Biochemist: Which surface of the target, a tRNA-specific adenosine deaminase from Bacillota, does this 94-residue minibinder cover? These are the starting sequences.

Target: MRKALELAKISYENKDIPIGCVIVKDCEIVGRGYNKKELYKDATAHAEMMALKEACNNLGTYHLEDCEMYVTLEPCAMCAGAIINFRLKKVYIGTENERFGCCGSKINLLDLGFNHSCEAEFGILKEECSNLISSFFKDLRK

Binder: AIIQNFEMNEEQQKQLKKLVKQMKKVEKNPTKENLKELKKISKQFLKSIKKTNKELYKEIKKIIKQFLKAVKKGDKKQIKKLLKQVKKLLIIII

Computed backbone of the complex, before any changes:
Amino acid sequence: MRKALELAKISYENKDIPIGCVIVKDCEIVGRGYNKKELYKDATAHAEMMALKEACNNLGTYHLEDCEMYVTLEPCAMCAGAIINFRLKKVYIGTENERFGCCGSKINLLDLGFNHSCEAEFGILKEECSNLISSFFKDLRK
Amino acid sequence: AIIQNFEMNEEQQKQLKKLVKQMKKVEKNPTKENLKELKKISKQFLKSIKKTNKELYKEIKKIIKQFLKAVKKGDKKQIKKLLKQVKKLLIIII
């Protein structure tokens, strides 16, 4: 989780919502991403999507069944669907996204009875992940 | 709590990764060779944290002793539980 949190700080510096993500296989990072929505002017440029694309490129496959995701903020509907499509083994989440979270807050797309389910675990460095988000929105109001 | 509030240098992190990988190998295939390698890697990791984090040293030493006993008994549930406890340190640092 700490490496994902370091990536989230890059988004913060770019005035993007500070979300970071890593994809891990065999205890090694194989994909990295941070939120680039404002930087790219692309509403789909989420941290999870960037990390998944890099992992697939580095591994030469879209079969990520042996991989785990670490993300600082609960994935939205798009990224939760991507997690299922890439067949990820598990997702570690820093903090909940009450407004748009689809891994347990609004809905749990990871466990809706699709042909694949993914286990999610919340609360990994939760206070640090939550504080980074809160600090970003506080700075936007200034 | 205490488990999430710790620091490790790059060498200690590398040794923790080796420890977790070797514990997974023992869980999957508990050969004499894999157990010998686990004991070697465990001693190296414990030595690396003994001076910098004495409480973590005591906890990990206890967990490894229990893990080796669980492997000898074939207690798969206890093996998985103890592996998860050590893996949690890596989950935080990654």
């Amino acid at each position: 989780m700490r490496k994902a949190l370091e990536l989230a700080k890059i988004s913060y510096e770019n005035k993007d919502i500070p979300i970071g993500c890593v994809i891990v296989k065999d205890c090694e990072i194989v994909g990295r991403g941070y939120n680039k929505k404002e930087l790219y002017k692309d509403a789909t440029a989420h941290a999870e999507m960037m990390a998944l694309k890099e992992a697939c490129n580095n591994l030469g496959t879209y079969h990520l069944e042996d991989c785990e995701m670490y993300v600082t903020l609960e994935p939205c509907a798009m990224c939760a669907g991507a997690i299922i499509n890439f067949r990820l083994k598990k997702v570690y989440i820093g903090t909940e996204n009450e407004r748009f979270g689809c891994c347990g807050s609004k809905i749990n797309l990871l466990d809706l009875g699709f042909n694949h389910s993914c286990e999610a675990e919340f609360g990994i460095l939760k206070e640090e992940c939550s504080n980074l988000i809160s600090s970003f929105f506080k700075d936007l109001r200034k | 709590a205490i488990i999430q509030n710790f620091e490790m240098n790059e060498e200690q992190q590398k040794q923790l990764k080796k420890l977790v990988k070797q514990m997974k190998k023992v869980e999957k295939n508990p050969t004499k060779e894999n157990l010998k390698e686990l004991k070697k890697i465990s001693k190296q990791f414990l030595k690396s944290i003994k001076k910098t984090n004495k409480e973590l040293y005591k906890e990990i030493k206890k967990i490894i002793k229990q893990f080796l006993k669980a492997v000898k008994k074939g207690d798969k549930k206890q093996i998985k539980k103890l592996l998860k406890q050590v893996k949690k340190l890596l989950i935080i640092i990654i």

Structural biologist: It covers the target's N-terminus, neighbouring strands and the loops beside them. The binder's first helix lies against target D26, C27 and E28, while its fourth helix and tail meet target M1 to K3 and a patch formed by V24, Y70, Y92, I124 and L125. Every structure and binding effect here is computed, not measured.

Biochemist: Taking the starting design as the reference, is the binder mutant V20→M + I93→M bad news for binding?

Structural biologist: Yes, predicted binding suffers. In the reference, V20 in the first helix rests against target C27, while I93 in the fourth only grazes the target's N-terminus. The mutant has no reliable placement, so its contacts are unknown. Flexible methionine may fit less well than a compact, branched residue, but either swap could be responsible.

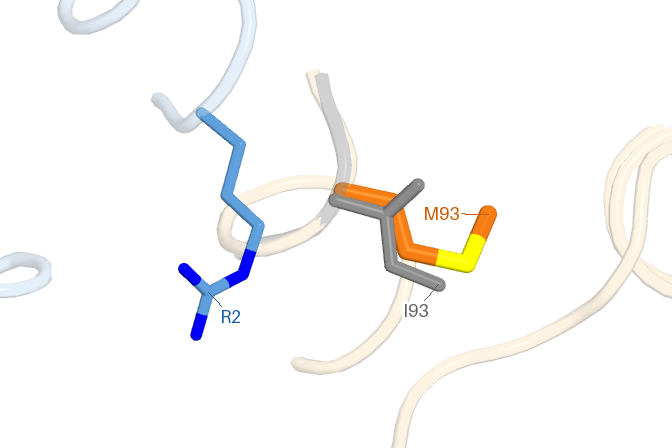
The I93→M swap near target R2, with the old side chain gray, the new one orange and target residues blue. The close-ups each come from a single predicted structure, whose polar contacts are dashed; the description keeps to bonds found in a majority of the models.

Biochemist: Would K87→Y + I92→D compromise the binder's hold?

Structural biologist: Yes, the prediction is a much weaker hold. Both sit in the fourth helix, where K87 forms a salt bridge with target E68, and I92 contacts target L125 while hydrogen-bonding to R2, backbone to backbone. No dependable pose emerges. Tyrosine cannot form that bridge and aspartate is a poor neighbour for leucine, though their effects can't be separated.

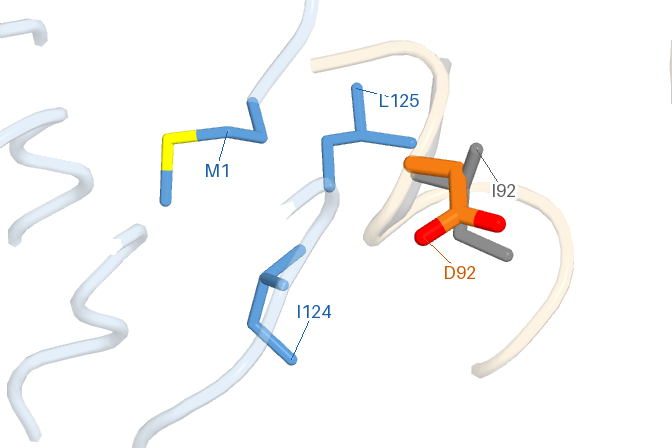
The I92→D swap with target M1, I124 and L125.

Biochemist: Does K21→P + I94→N improve binding, or is it a liability?

Structural biologist: It's a severe predicted liability, leaving the binder's position uncertain. K21 in the first helix normally bonds to the backbone of target D26, touches C27 and pairs with E28. The terminal I94 lies against target V24 and Y70, its backbone bonded to M1, R2 and K3. Proline could disrupt the helix, and asparagine brings a polar group to a greasy patch. Either might be enough.

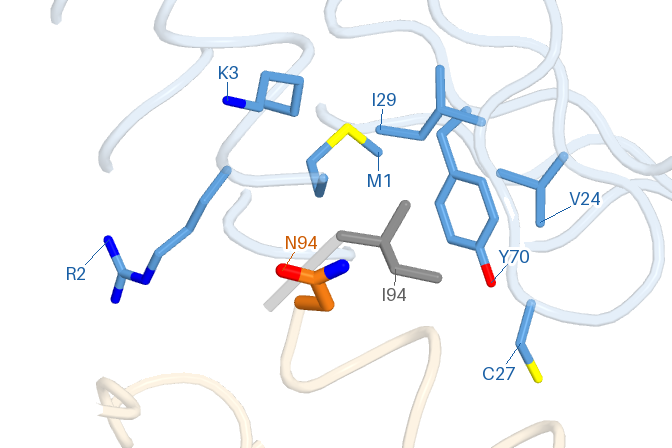
The I94→N swap among target M1 to K3, V24, C27, I29 and Y70.

Biochemist: Is I92→V bad news for binding?

Structural biologist: No, it's neutral news: predicted binding is about the same, and the reference stays. Valine keeps the contact with target L125 and the backbone bond to R2, and adds one to M1. Isoleucine's extra carbon appears dispensable here.

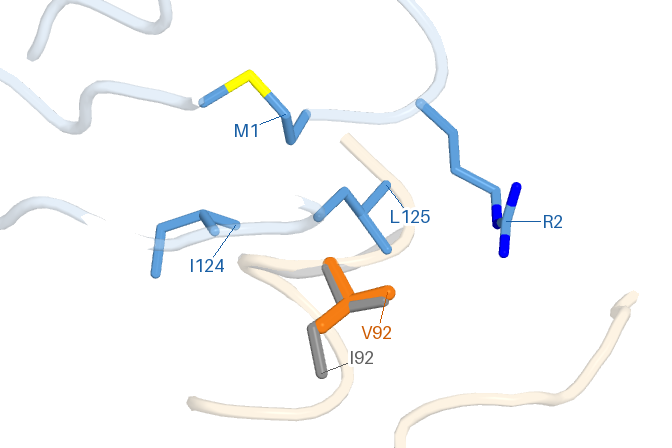
The I92→V swap beside target M1, R2, I124 and L125.

Biochemist: Is K17→E likely to loosen the hold?

Structural biologist: Yes, drastically, according to the prediction. K17 in the first helix makes a salt bridge with target E28. The mutant yields no trustworthy pose, but the charge reversal would plausibly replace that attraction with repulsion.

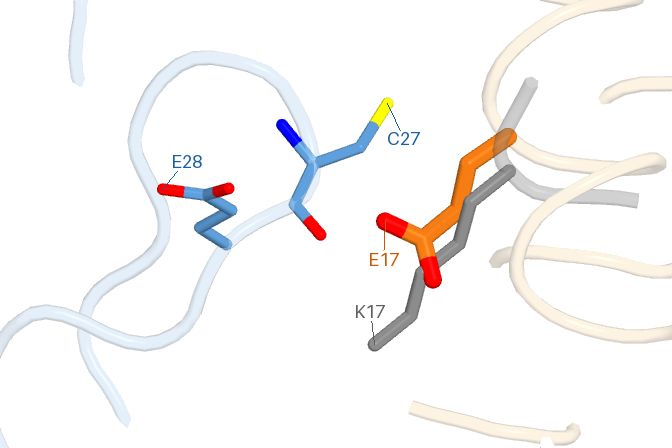
The K17→E swap near target C27 and E28.

Biochemist: Is I93→A an improvement or a liability?

Structural biologist: A liability, with weaker predicted binding and no settled placement. Since I93 only brushes target M1, R2 and K3, its contacts don't explain this. Perhaps a branched side chain helps shape the binder's tail, which would also fit the earlier methionine mutant.

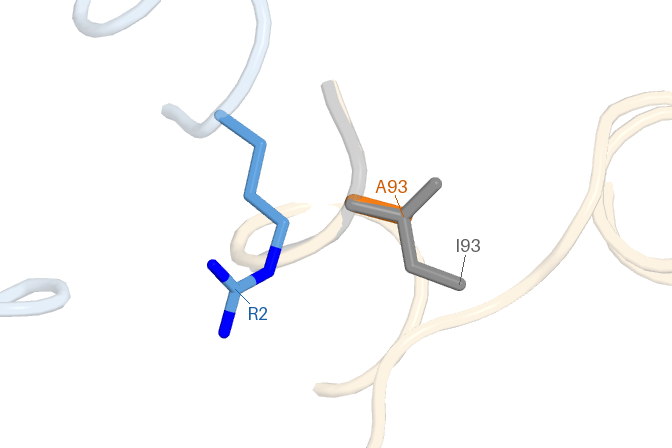
The I93→A swap near target R2.

Biochemist: Does L90→F + I91→F spell bad news?

Structural biologist: Yes, predicted binding falls steeply. In the fourth helix, L90 touches target C27, while I91 nestles against target Y70, Y92 and I124 and bonds to the backbone of M1. The mutant can't be placed with confidence. The rings may be too bulky, although I can't assign that to either position alone.

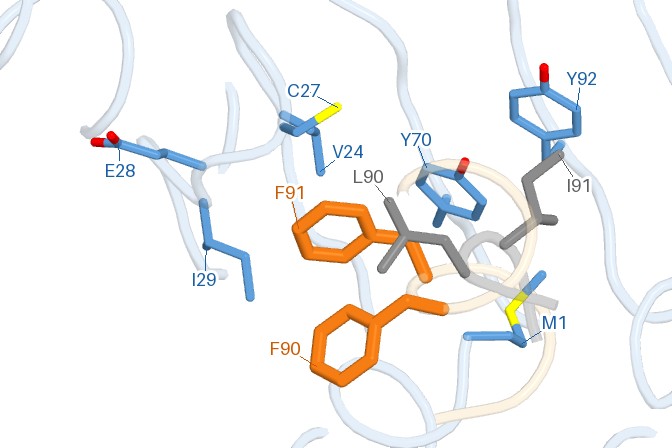
The L90→F + I91→F swaps amid target M1, V24, C27, E28, I29, Y70 and Y92.

Biochemist: Would I91→K compromise the hold?

Structural biologist: Very likely: the computed hold is far weaker, with no credible pose. Lysine would put a long, charged chain where isoleucine meets the target's tyrosines and I124. That patch probably prefers something compact and nonpolar.

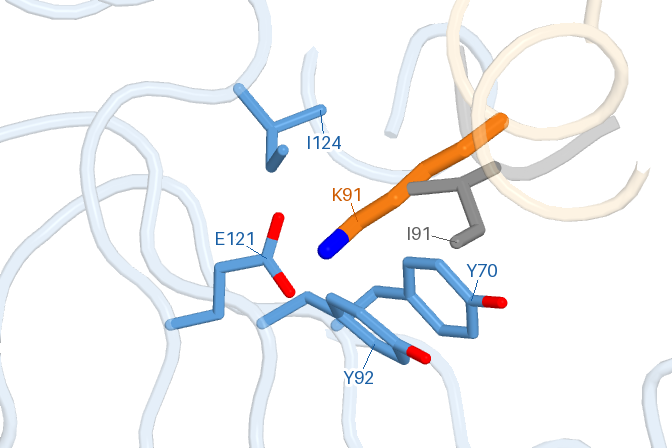
The I91→K swap, laid onto the reference pose, with target Y70, Y92, E121 and I124.

Biochemist: Does I91→M help binding, or hurt it?

Structural biologist: It hurts badly in the prediction, and the placement is again unresolved. Methionine is hydrophobic, so greasiness alone isn't sufficient against target Y70, Y92 and I124. I infer that shape matters: isoleucine branches at its beta carbon, right beside the backbone, whereas methionine, lysine and phenylalanine don't.

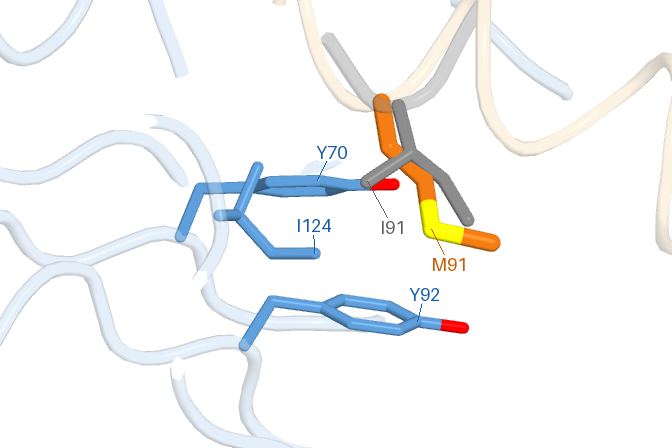
The I91→M swap beside target Y70, Y92 and I124.

Biochemist: Is I94→L bad news for binding?

Structural biologist: No, good news: predicted binding rises, and this mutant becomes the reference. At the tail's tip, leucine keeps target V24 and Y70 and also reaches I29. Its backbone bonds to target M1 and K3 persist, though the one to R2 goes. Elsewhere, binder K17 settles against target E28. Moving the branch outward may suit this hydrophobic patch better.

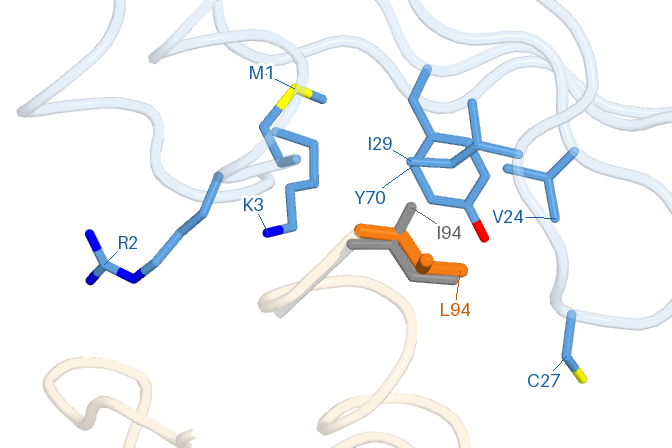
The I94→L swap among target M1 to K3, V24, C27, I29 and Y70.

Biochemist: Would Q4→I + L90→E + L94→I weaken the hold?

Structural biologist: Yes, the modelled hold is much poorer, with no reliable pose. Binder Q4, in the N-terminal loop, only skims target R2, G123 and L125 in the reference. The other swaps put an acid beside target C27, near acidic D26 and E28, and undo the leucine just gained. Both look unfavorable, but no swap can be singled out.

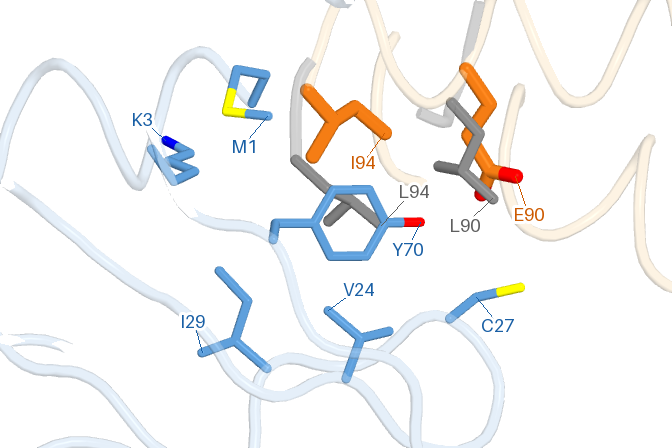
The L90→E and L94→I swaps, laid onto the reference pose, with target M1, K3, V24, C27, I29 and Y70.

Biochemist: Does K21→R + I91→V improve binding, or is it a liability?

Structural biologist: It improves predicted binding, and both swaps enter the reference. In the outgoing reference, K21 touches target C27 and bonds to the D26 backbone. Arginine does the same and adds salt bridges to D26 and E28, perhaps because its broad guanidinium group spans the acidic loop. Valine, still beta-branched, preserves the contacts of I91. Binder V20 also regains target C27, though binder K84 comes near the like-charged target K90. The bridges are a tempting explanation, but neither swap is isolated.

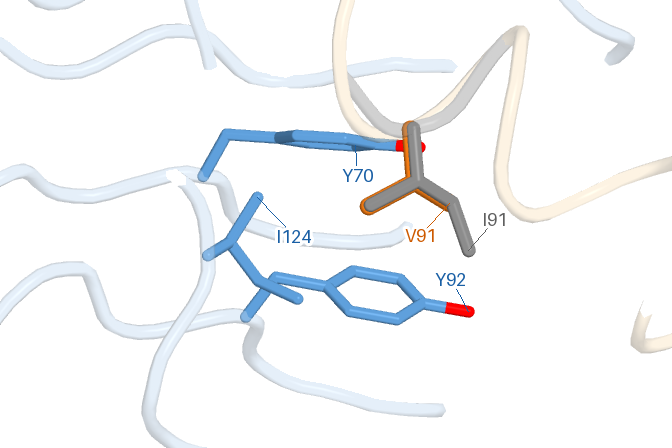
The I91→V swap beside target Y70, Y92 and I124.

Biochemist: And is K87→H bad news?

Structural biologist: No, binding is expected to rise, making this the new reference. The salt bridge to target E68 becomes a hydrogen bond, and binder F6 gains a backbone hydrogen bond to target R2. A shorter, less flexible partner may suit E68, and a full positive charge seems unnecessary.

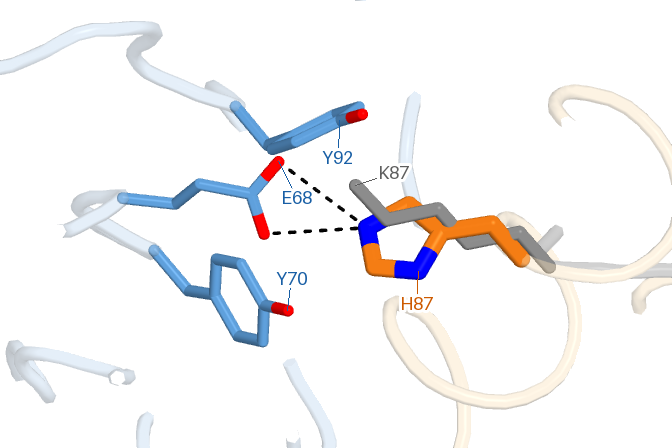
The K87→H swap with target E68, Y70 and Y92.

Biochemist: Would K17→R + E37→K compromise the hold?

Structural biologist: Yes, it's predicted to weaken. Arginine keeps the lysine's contacts with target C27 and E28, salt bridge included, and position 37 in the second helix has no steady target contact either way. Further off, binder L94 gains a backbone bond to target A4, but binder Q4 loses the hydrogen bonds it has by now formed to target R2, G123 and L125. That loss may be the cost.

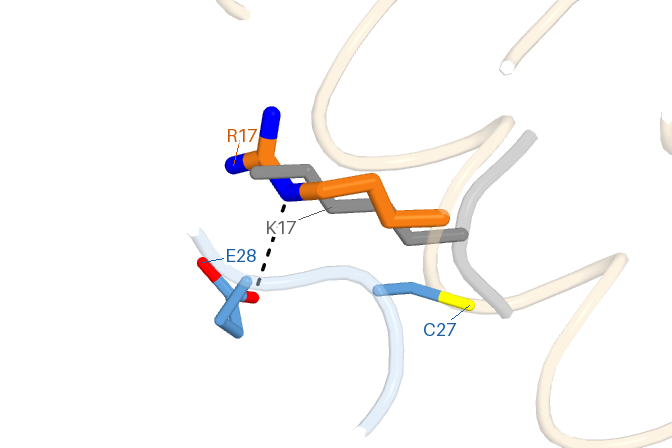
The K17→R swap against target C27 and E28, from the mutant also carrying E37→K.

Biochemist: Is K17→R by itself a gain or a liability?

Structural biologist: A large predicted liability. The local contacts again survive, binder L94 again bonds to target A4, and binder R21 leans on target D26, yet binder Q4 loses the same bonds. The bulkier arginine may shift how the binder sits, so charge alone isn't enough here. E37→K seems to have softened the damage, for reasons the contacts don't reveal.

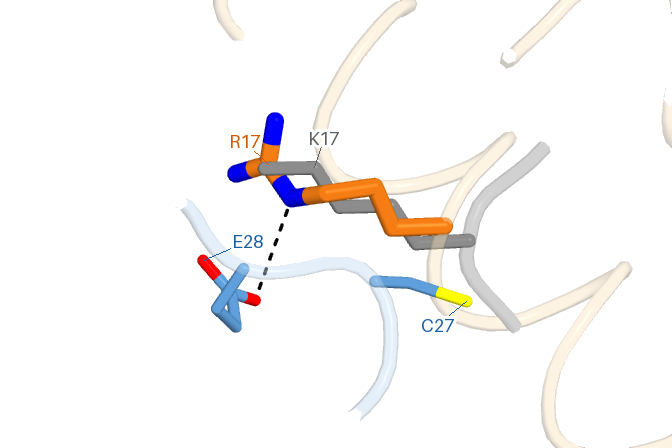
The K17→R swap alone against target C27 and E28.

Biochemist: Is I92→A bad news for binding?

Structural biologist: Yes, computed binding drops sharply. The backbone bonds to target M1 and R2 remain, but alanine no longer reaches L125. Binder Q4 also loses target G123 and L125, and binder F6 loses R2, while binder R21 gains contact with target D26. Since valine is tolerated, this position seems to need enough nonpolar bulk to reach L125, possibly steadying the binder's N-terminal loop too.

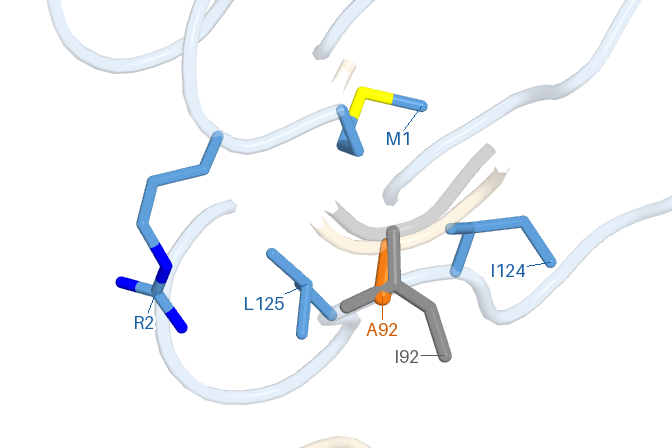
The I92→A swap beside target M1, R2, I124 and L125.

Biochemist: Would Q13→E + I92→V + I93→V loosen the hold?

Structural biologist: Unlikely; it's predicted to tighten, and all these swaps join the reference. Q13 in the first helix has no steady partner, whereas glutamate forms a salt bridge with target K3. V92 retains target L125 and its backbone bonds, and V93 stays marginal to the interface. Binder E7 gains contact with target R2, while binder L94 loses I29. The new bridge is a plausible contributor, especially as I92→V was neutral on the starting design, but it isn't isolated.

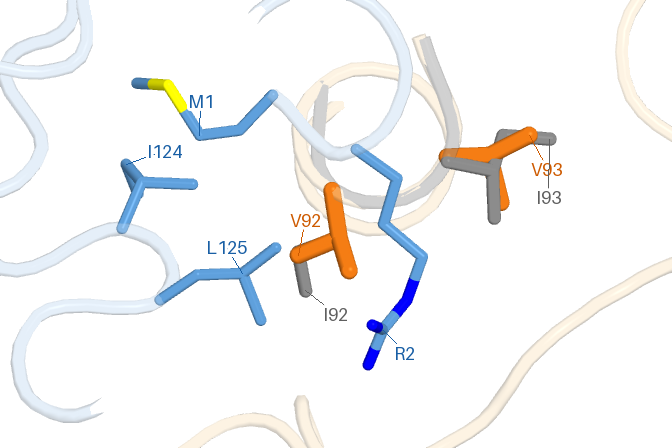
The I92→V and I93→V swaps with target M1, R2, I124 and L125.

Biochemist: Which design comes out best overall?

Structural biologist: That last mutant, which carries Q13→E + K21→R + K87→H + I91→V + I92→V + I93→V + I94→L. Its predicted binding is far better than the starting design's, and its modelled interface is confident.

Final binder: AIIQNFEMNEEQEKQLKKLVRQMKKVEKNPTKENLKELKKISKQFLKSIKKTNKELYKEIKKIIKQFLKAVKKGDKKQIKKLLKQVHKLLVVVL

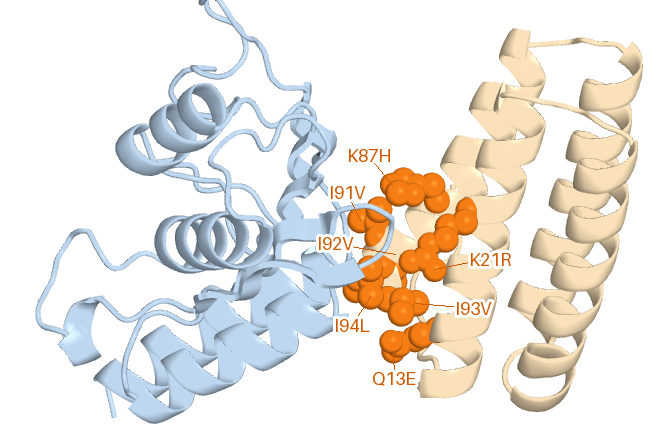
The whole final complex, with the target pale blue, the binder pale orange and side chains that differ from the start as orange spheres.

Biochemist: So what does this target want from a binder?

Structural biologist: The predictions favor a hydrophobic tail whose backbone bonds to target M1 to K3. They favor a compact, beta-branched residue at binder 91 against target Y70, Y92 and I124, valine or isoleucine at 92 against L125, the same kind at 93, and leucine at 94 against V24 and Y70.

Around that core, they favor lysine at binder 17 and, less certainly, arginine at 21 for the target's acidic loop, with V20 and L90 covering target C27. Histidine at 87 suits target E68, and glutamate at 13 may complement target K3. The best design also pairs binder K88 with target E121 and keeps binder Q4 and F6 hydrogen-bonded to the target.

The swaps to avoid, on these predictions, are lysine or methionine at binder 91, alanine at 92 or 93, and glutamate or arginine at 17. Proline at 21, aromatic rings at 90 and 91, and polar residues at 90, 92 or 94 are also suspect, though they appear only in combination.